# Substitutions in a minibinder against a virion structural protein

The target is a virion structural protein: MADTVSTQTITDVAGSKTVMKFTNKSDGTGESLVEKMTSANLNHLSTSTKIARVIYSVNTTDPKGSVEILFEGTTNATALFLSGQGTIDLQTPAIQIANNAGTPTGDILFSTHNFVNGDSYSIILEVR

The starting minibinder: SHLSDAATLRIVARVARMLEEARDEISPGGAGRFMNMAKVLIKLRPEQRERFIELHVEHMPEEAQPAFQRLADRALEIIEEEEN

The two are predicted to dock like this:
């Protein structure tokens, strides 16, 4: 059994940015450290890219429900947790979310927490 | 938004100084993770900030949670001071 997920590349321009949309419709299985952005398959994802903008809708029955976004490495590092709906806009370069994973790969993982059947998310993620 | 770039940078600098002073309580990796959280806190609506902090604290090792929570509360004070 597995959640029903999708990915869509919206923009992927080397030297500029990668923007992708991710969706999930949960059967209660959830996701654990699932690779969502792979630097080998993208033009502008590397160990030095930062998260600049997140547009999200995380819809859970449990008020503790969340989506964790992580940078992958030998030691993964949490970038942020998303709960509810909103926009996190870090367009000022000095405050963009930096990759602090141990021995980073540049790749990005998602984990869901406290998802049950019928829960869902829609997340647009921009890295620069 | 309503905070100037200068105020945003002041908050980041103040949080960095706080983390350096707390170096005996938080690892360098934990400090990096904290700084990323603080960057987001600046942009969140005030009513969202405590829940966001809770999400981070809940996923820390239990022995690290009190120090992380205390530093997070201080970061909120720093942000609120600059917003006023």
């Amino acid at each position: 059994m597995a959640d029903t997920v999708s990915t869509q590349t919206i923009t992927d321009v080397a030297g500029s940015k990668t923007v992708m949309k991710f969706t999930n419709k949960s059967d209660g299985t959830g996701e654990s450290l699932v690779e969502k952005m792979t630097s080998a398959n993208l033009n502008h994802l590397s160990t030095s890219t930062k998260i600049a903008r997140v547009i999200y809708s995380v819809n859970t029955t449990d008020p503790k429900g969340s989506v964790e976004i992580l940078f992958e490495g030998t030691t993964n590092a949490t970038a942020l947790f998303l709960s509810g709906q909103g926009t996190i806009d870090l367009q000022t370069p000095a405050i963009q979310i930096a990759n602090n994973a141990g021995t980073p790969t540049g790749d990005i993982l998602f984990s869901t927490h406290n998802f049950v059947n019928g829960d869902s998310y829609s997340i647009i993620l921009e890295v620069r | 938004s309503h905070l100037s770039d200068a105020a945003t940078l002041r908050i980041v600098a103040r949080v960095a100084r706080m983390l350096e002073e707390a170096r005996d309580e938080i690892s360098p990796g934990g400090a990096g993770r904290f700084m990323n959280m603080a960057k987001v806190l600046i942009k969140l609506r005030p009513e969202q900030r405590e829940r966001f902090i809770e999400l981070h604290v809940e996923h820390m090792p239990e022995e690290a949670q009190p120090a992380f929570q205390r530093l997070a509360d201080r970061a909120l004070e720093i942000i609120e001071e600059e917003e006023n």

All structures and binding changes here come from a computational model assessing predicted interfaces, and none is measured.

## Step 1: N36F

If N36F is introduced, the predicted verdict for binding is severe impairment. N36, on binder helix 2, lies against target I97 and hydrogen-bonds to the backbone of target A98. The phenylalanine variant cannot be placed reliably, so its contacts are unknown. The ring cannot make that hydrogen bond, though, and may be too bulky beside this target loop. N36 stays.

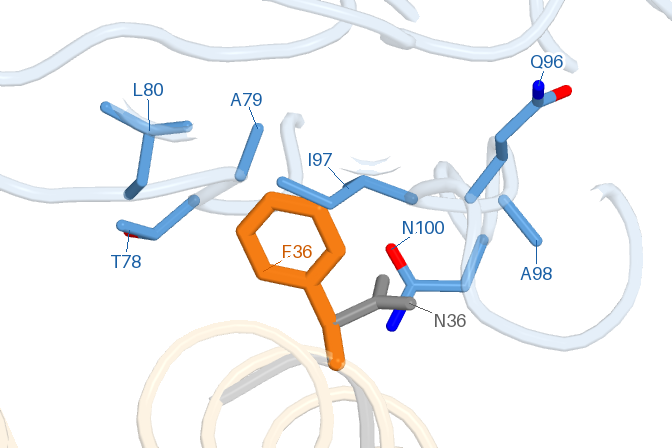
N36F laid onto the earlier design's pose, with the old side chain gray, the new one orange, and target residues including I97 and A98 blue. These views use one predicted model apiece and draw its polar contacts as dashes; the text goes by what most predictions agree on, which may be fewer bonds.

## Step 2: G32S

Following G32S, predicted binding is essentially unaltered. G32, also on helix 2, only grazes N100 in a target loop, whereas serine rests against it. There seems to be room for a small side chain but little reward for it, and glycine is retained.

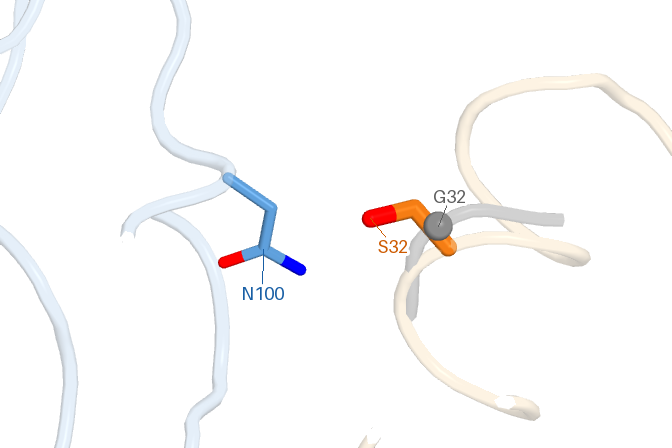
G32S beside target N100.

## Step 3: D24G and H59R

Introduced together, D24G and H59R are a predicted setback for binding. Position 24, on helix 1, makes no lasting target contact with either residue. On helix 3, R59 meets target F81 and H113, just as histidine does. Glycine could loosen helix 1, or arginine could suit those rings less well, but this step cannot separate the two. Both are dropped.

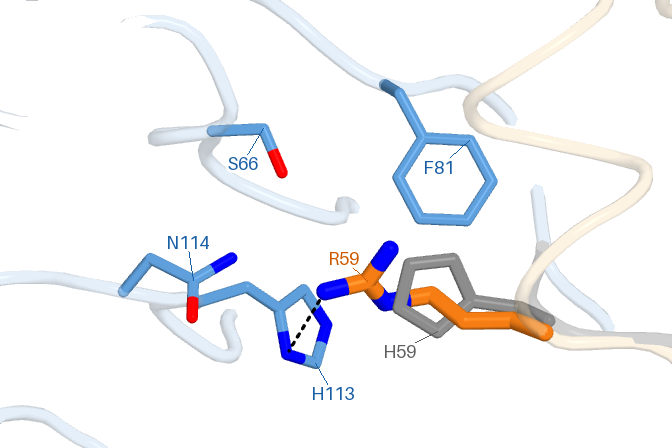
H59R with target S66, F81, H113 and N114.

## Step 4: Q48A

The calculations indicate that Q48A is roughly neutral toward complex formation. Neither glutamine nor alanine at this helix 3 position engages the target consistently, so trimming the side chain probably removes little of value. The starting design remains the running best.

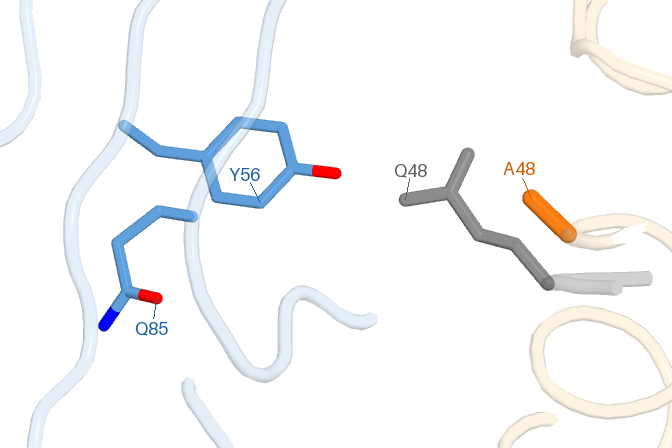
Q48A with target Y56 and Q85.

## Step 5: R23A and E62P

Against the target, the variant with R23A and E62P is predicted to perform better than the running best. Neither position, on helices 1 and 4 respectively, holds a target contact before or after, and binder K43 loses touch with target I95, so the contacts do not explain the gain. Alanine may favor its helix, or proline may stiffen the start of helix 4, but neither can be credited alone. Both are carried forward.

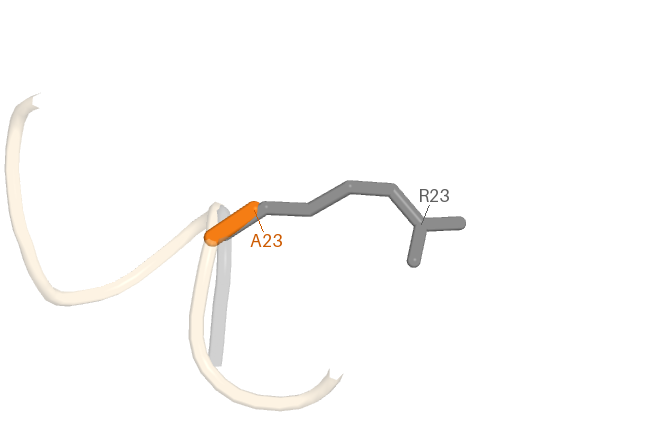
R23A, with no target residue near enough to draw.

## Step 6: D5E

If D5E is introduced, the expected verdict is no real change in binding. On helix 1, D5 only brushes T92 in a target loop. Glutamate carries the same charge a methylene farther and makes fuller contact with that threonine, apparently to little effect. D5 is kept.

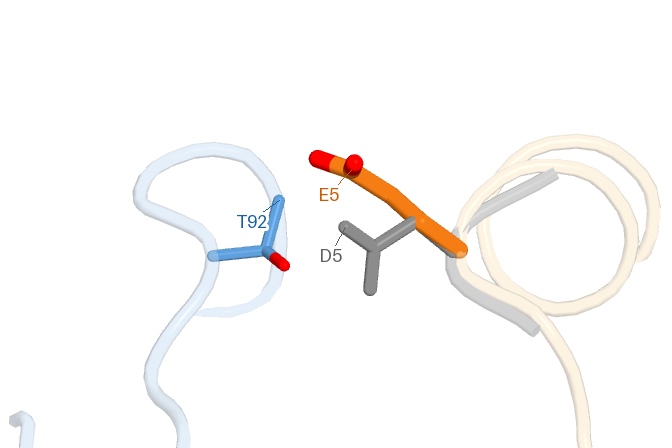
D5E beside target T92.

## Step 7: H59R

Following H59R on its own, modelled binding is reduced. Arginine preserves the contacts with target F81 and H113 and even adds a hydrogen bond to the latter. My inference is that histidine's compact ring fits these aromatic neighbors better than a long, flexible cation does. This substitution could therefore account for the loss in step 3, and it is again discarded.

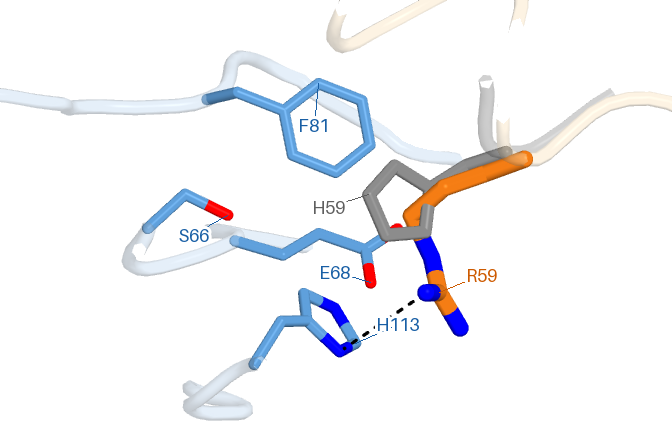
H59R with target S66, E68, F81 and H113.

## Step 8: H59A

Introduced into this binder, H59A is a computed setback for binding. Alanine still touches target F81 but no longer reaches target H113. With both a longer and a shorter side chain faring worse, the site appears to prefer histidine's size and flat shape. H59 stays.

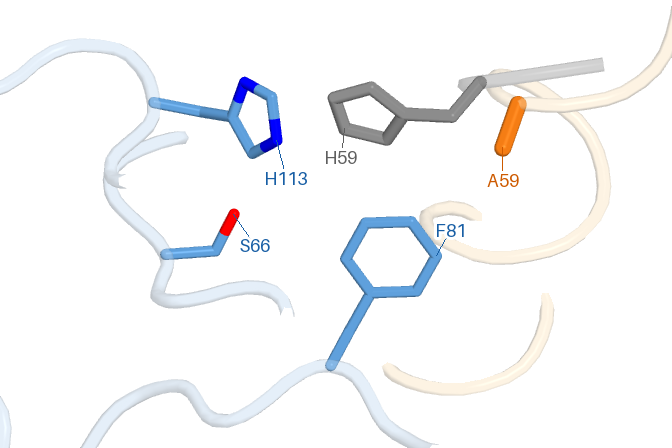
H59A with target S66, F81 and H113.

## Step 9: Q48Y

The calculations indicate that Q48Y is about neutral toward complex formation. In the running best, Q48 skims target Y56 and Q85, while tyrosine finds no stable partner. Elsewhere, binder K43 regains target I95, binder L55 reaches target L82, and binder H56 hydrogen-bonds to the backbone of target F81. These additions bring no clear benefit, and the substitution is not adopted.

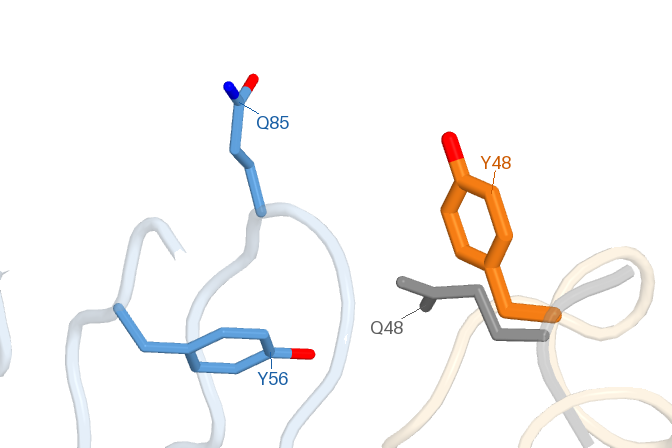
Q48Y with target Y56 and Q85.

## Step 10: K39V and R51D

Against the target, the variant with K39V and R51D is predicted to perform far worse than the running best. On helix 2, valine keeps lysine's contact with target I95 but forfeits its hydrogen bond to the backbone of target Q96. On helix 3, R51 hydrogen-bonds to the backbone of target P63, whereas aspartate disengages. Binder R33 also comes away from target T78.

Neither new side chain can donate a hydrogen bond to a backbone carbonyl, which plausibly explains the loss, though their separate shares are unknown. Neither is kept.

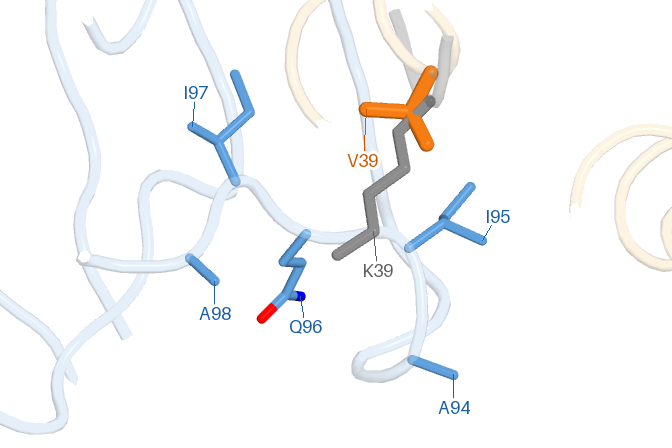
K39V along target residues A94 to A98.

## Step 11: R33M

If R33M is introduced, the predicted verdict for binding is improvement. R33, on helix 2, leans on target T78, and methionine reaches both T78 and F81 of that strand. Binder K43, F52 and L55 gain contacts with target I95, I88 and L82 respectively, while the backbone of binder G32 loses a hydrogen bond to target N100. An uncharged side chain may simply cost less to bury here than arginine. This variant becomes the running best.

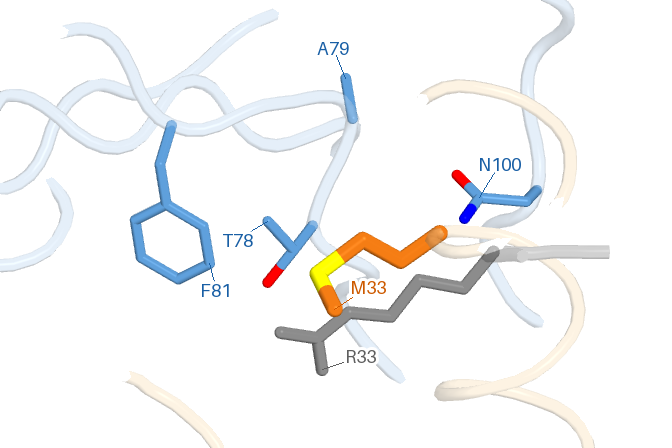
R33M with target T78, A79, F81 and N100.

## Step 12: L55Y

Following L55Y, predicted binding is sharply reduced. L55, on helix 3, nestles against target F81, L82 and S83, and tyrosine retains only the serine. The larger, rigid side chain probably cannot occupy leucine's place and so gives up the hydrophobic part of the site. L55 is retained.

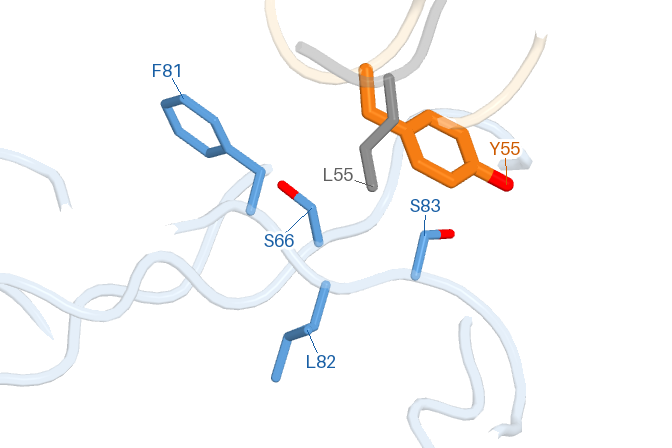
L55Y with target S66, F81, L82 and S83.

## Step 13: M33T

Introduced into this binder, M33T is modelled as a broadly neutral change for binding. Threonine loses target F81 but stays against target T78, hydrogen-bonding to its backbone and to target N100. Binder F52 also parts from target I88.

The polar gains may offset the lost packing. It is also possible that step 11 owes more to removing arginine than to methionine itself. M33 remains.

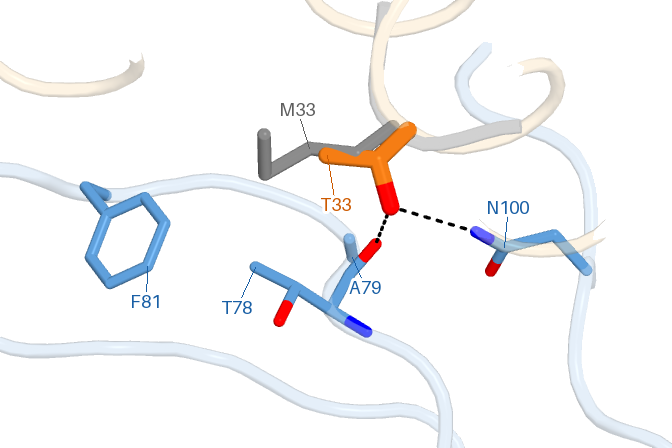
M33T with target T78, A79, F81 and N100.

## Step 14: D5E

The calculations indicate that D5E, now alongside M33, is again about neutral toward complex formation. As in step 6, glutamate turns a glancing approach to target T92 into firmer contact, which suggests that extra reach here is worth little. The running best is unchanged.

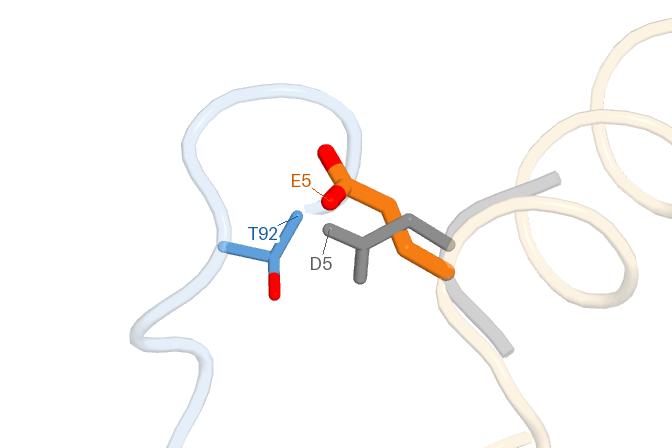
D5E next to target T92.

## Step 15: F52N

Against the target, the F52N variant is expected to perform better than the running best. On helix 3, F52 sits against target I88, whereas asparagine hydrogen-bonds to the backbone of target F81. Binder L44 now covers target I88, binder K39 reaches target I97, and binder R51 hydrogen-bonds to the backbone of target K64. In exchange, binder M33, K43 and L55 release target F81, I95 and L82 respectively.

The smaller amide seems to satisfy a polar group on the strand while letting its neighbors resettle. F52N is carried forward.

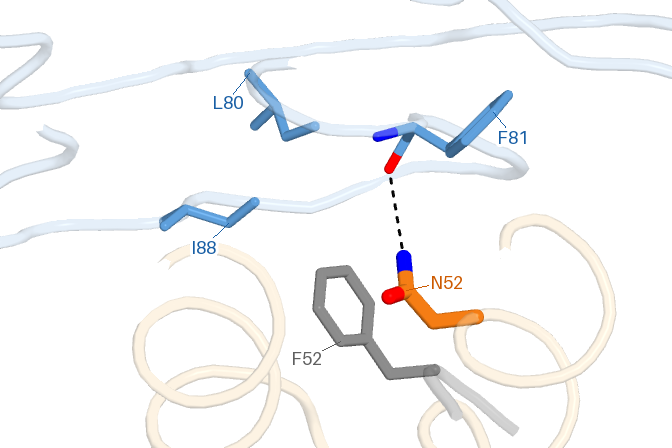
F52N with target L80, F81 and I88.

## Step 16: L9E

If L9E is introduced, the computed verdict is no appreciable change in binding. On helix 1, leucine makes only marginal contact with target A94 and I95, and glutamate is similarly loose against target T92 and I95. Binder K39 also settles against target Q96. Position 9 is probably peripheral enough to tolerate a charge, but L9 stays.

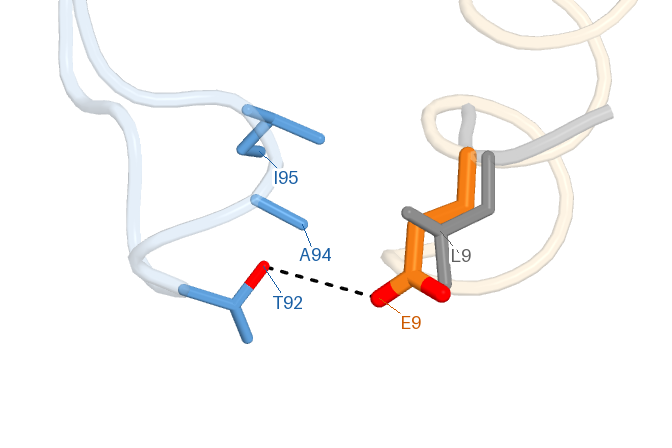
L9E with target T92, A94 and I95.

## Step 17: H56R

Following H56R, predicted binding is reduced. On helix 3, arginine keeps histidine's contact with target F81 and adds a hydrogen bond to the backbone of target A79. However, binder M33 loses target T78, and binder R51 loses its bond to the backbone of target K64. Accommodating the longer side chain may disturb more than the new bond repays. H56 is kept.

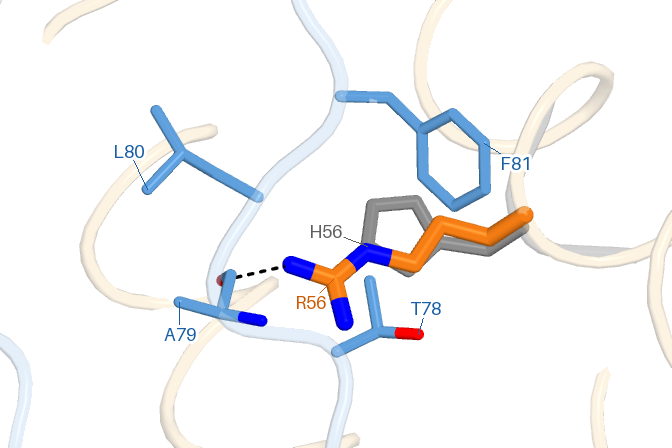
H56R along target T78, A79, L80 and F81.

## The final design

The overall best carries R23A, R33M, F52N and E62P: SHLSDAATLRIVARVARMLEEAADEISPGGAGMFMNMAKVLIKLRPEQRERNIELHVEHMPPEAQPAFQRLADRALEIIEEEEN

It is predicted to bind far better than the starting design, and its interface is modelled with confidence.

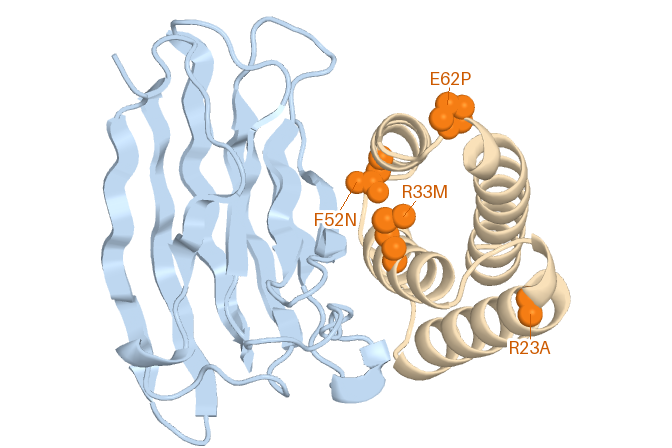
The final complex, with the target pale blue, the binder pale orange and the side chains that differ from the start as orange spheres.

## What this target wants from a binder

The predictions favor hydrophobic contact around target F81, I88, I95 and I97, combined with hydrogen bonds to the target's backbone. Binder helices 2 and 3 carry most of this. Binder N36, K39 and N52 bond to the backbone of target A98, Q96 and F81 respectively, and binder R51 to that of target P63 and K64. Hydrogen-bond donors appear to suit these positions, although K39 and R51 are tested only as a pair. Binder T8, V40, K43 and L44 add nonpolar contacts but are never varied.

Around target F81, the models prefer leucine at binder position 55, histidine at 56 and 59, and asparagine over phenylalanine at 52. Position 33 does well with uncharged methionine or threonine. Away from the interface, binder A23 and P62 are favored as a pair, while the substitutions tried at 5, 9, 32 and 48 make little difference.

The predictions argue against bulky aromatics at binder positions 36 and 55, arginine at 33, 56 or 59, alanine at 59, and removing the donors at 39 and 51 together. An added contact or hydrogen bond does not by itself improve predicted binding, so each side chain is best judged along with what its neighbors gain or lose.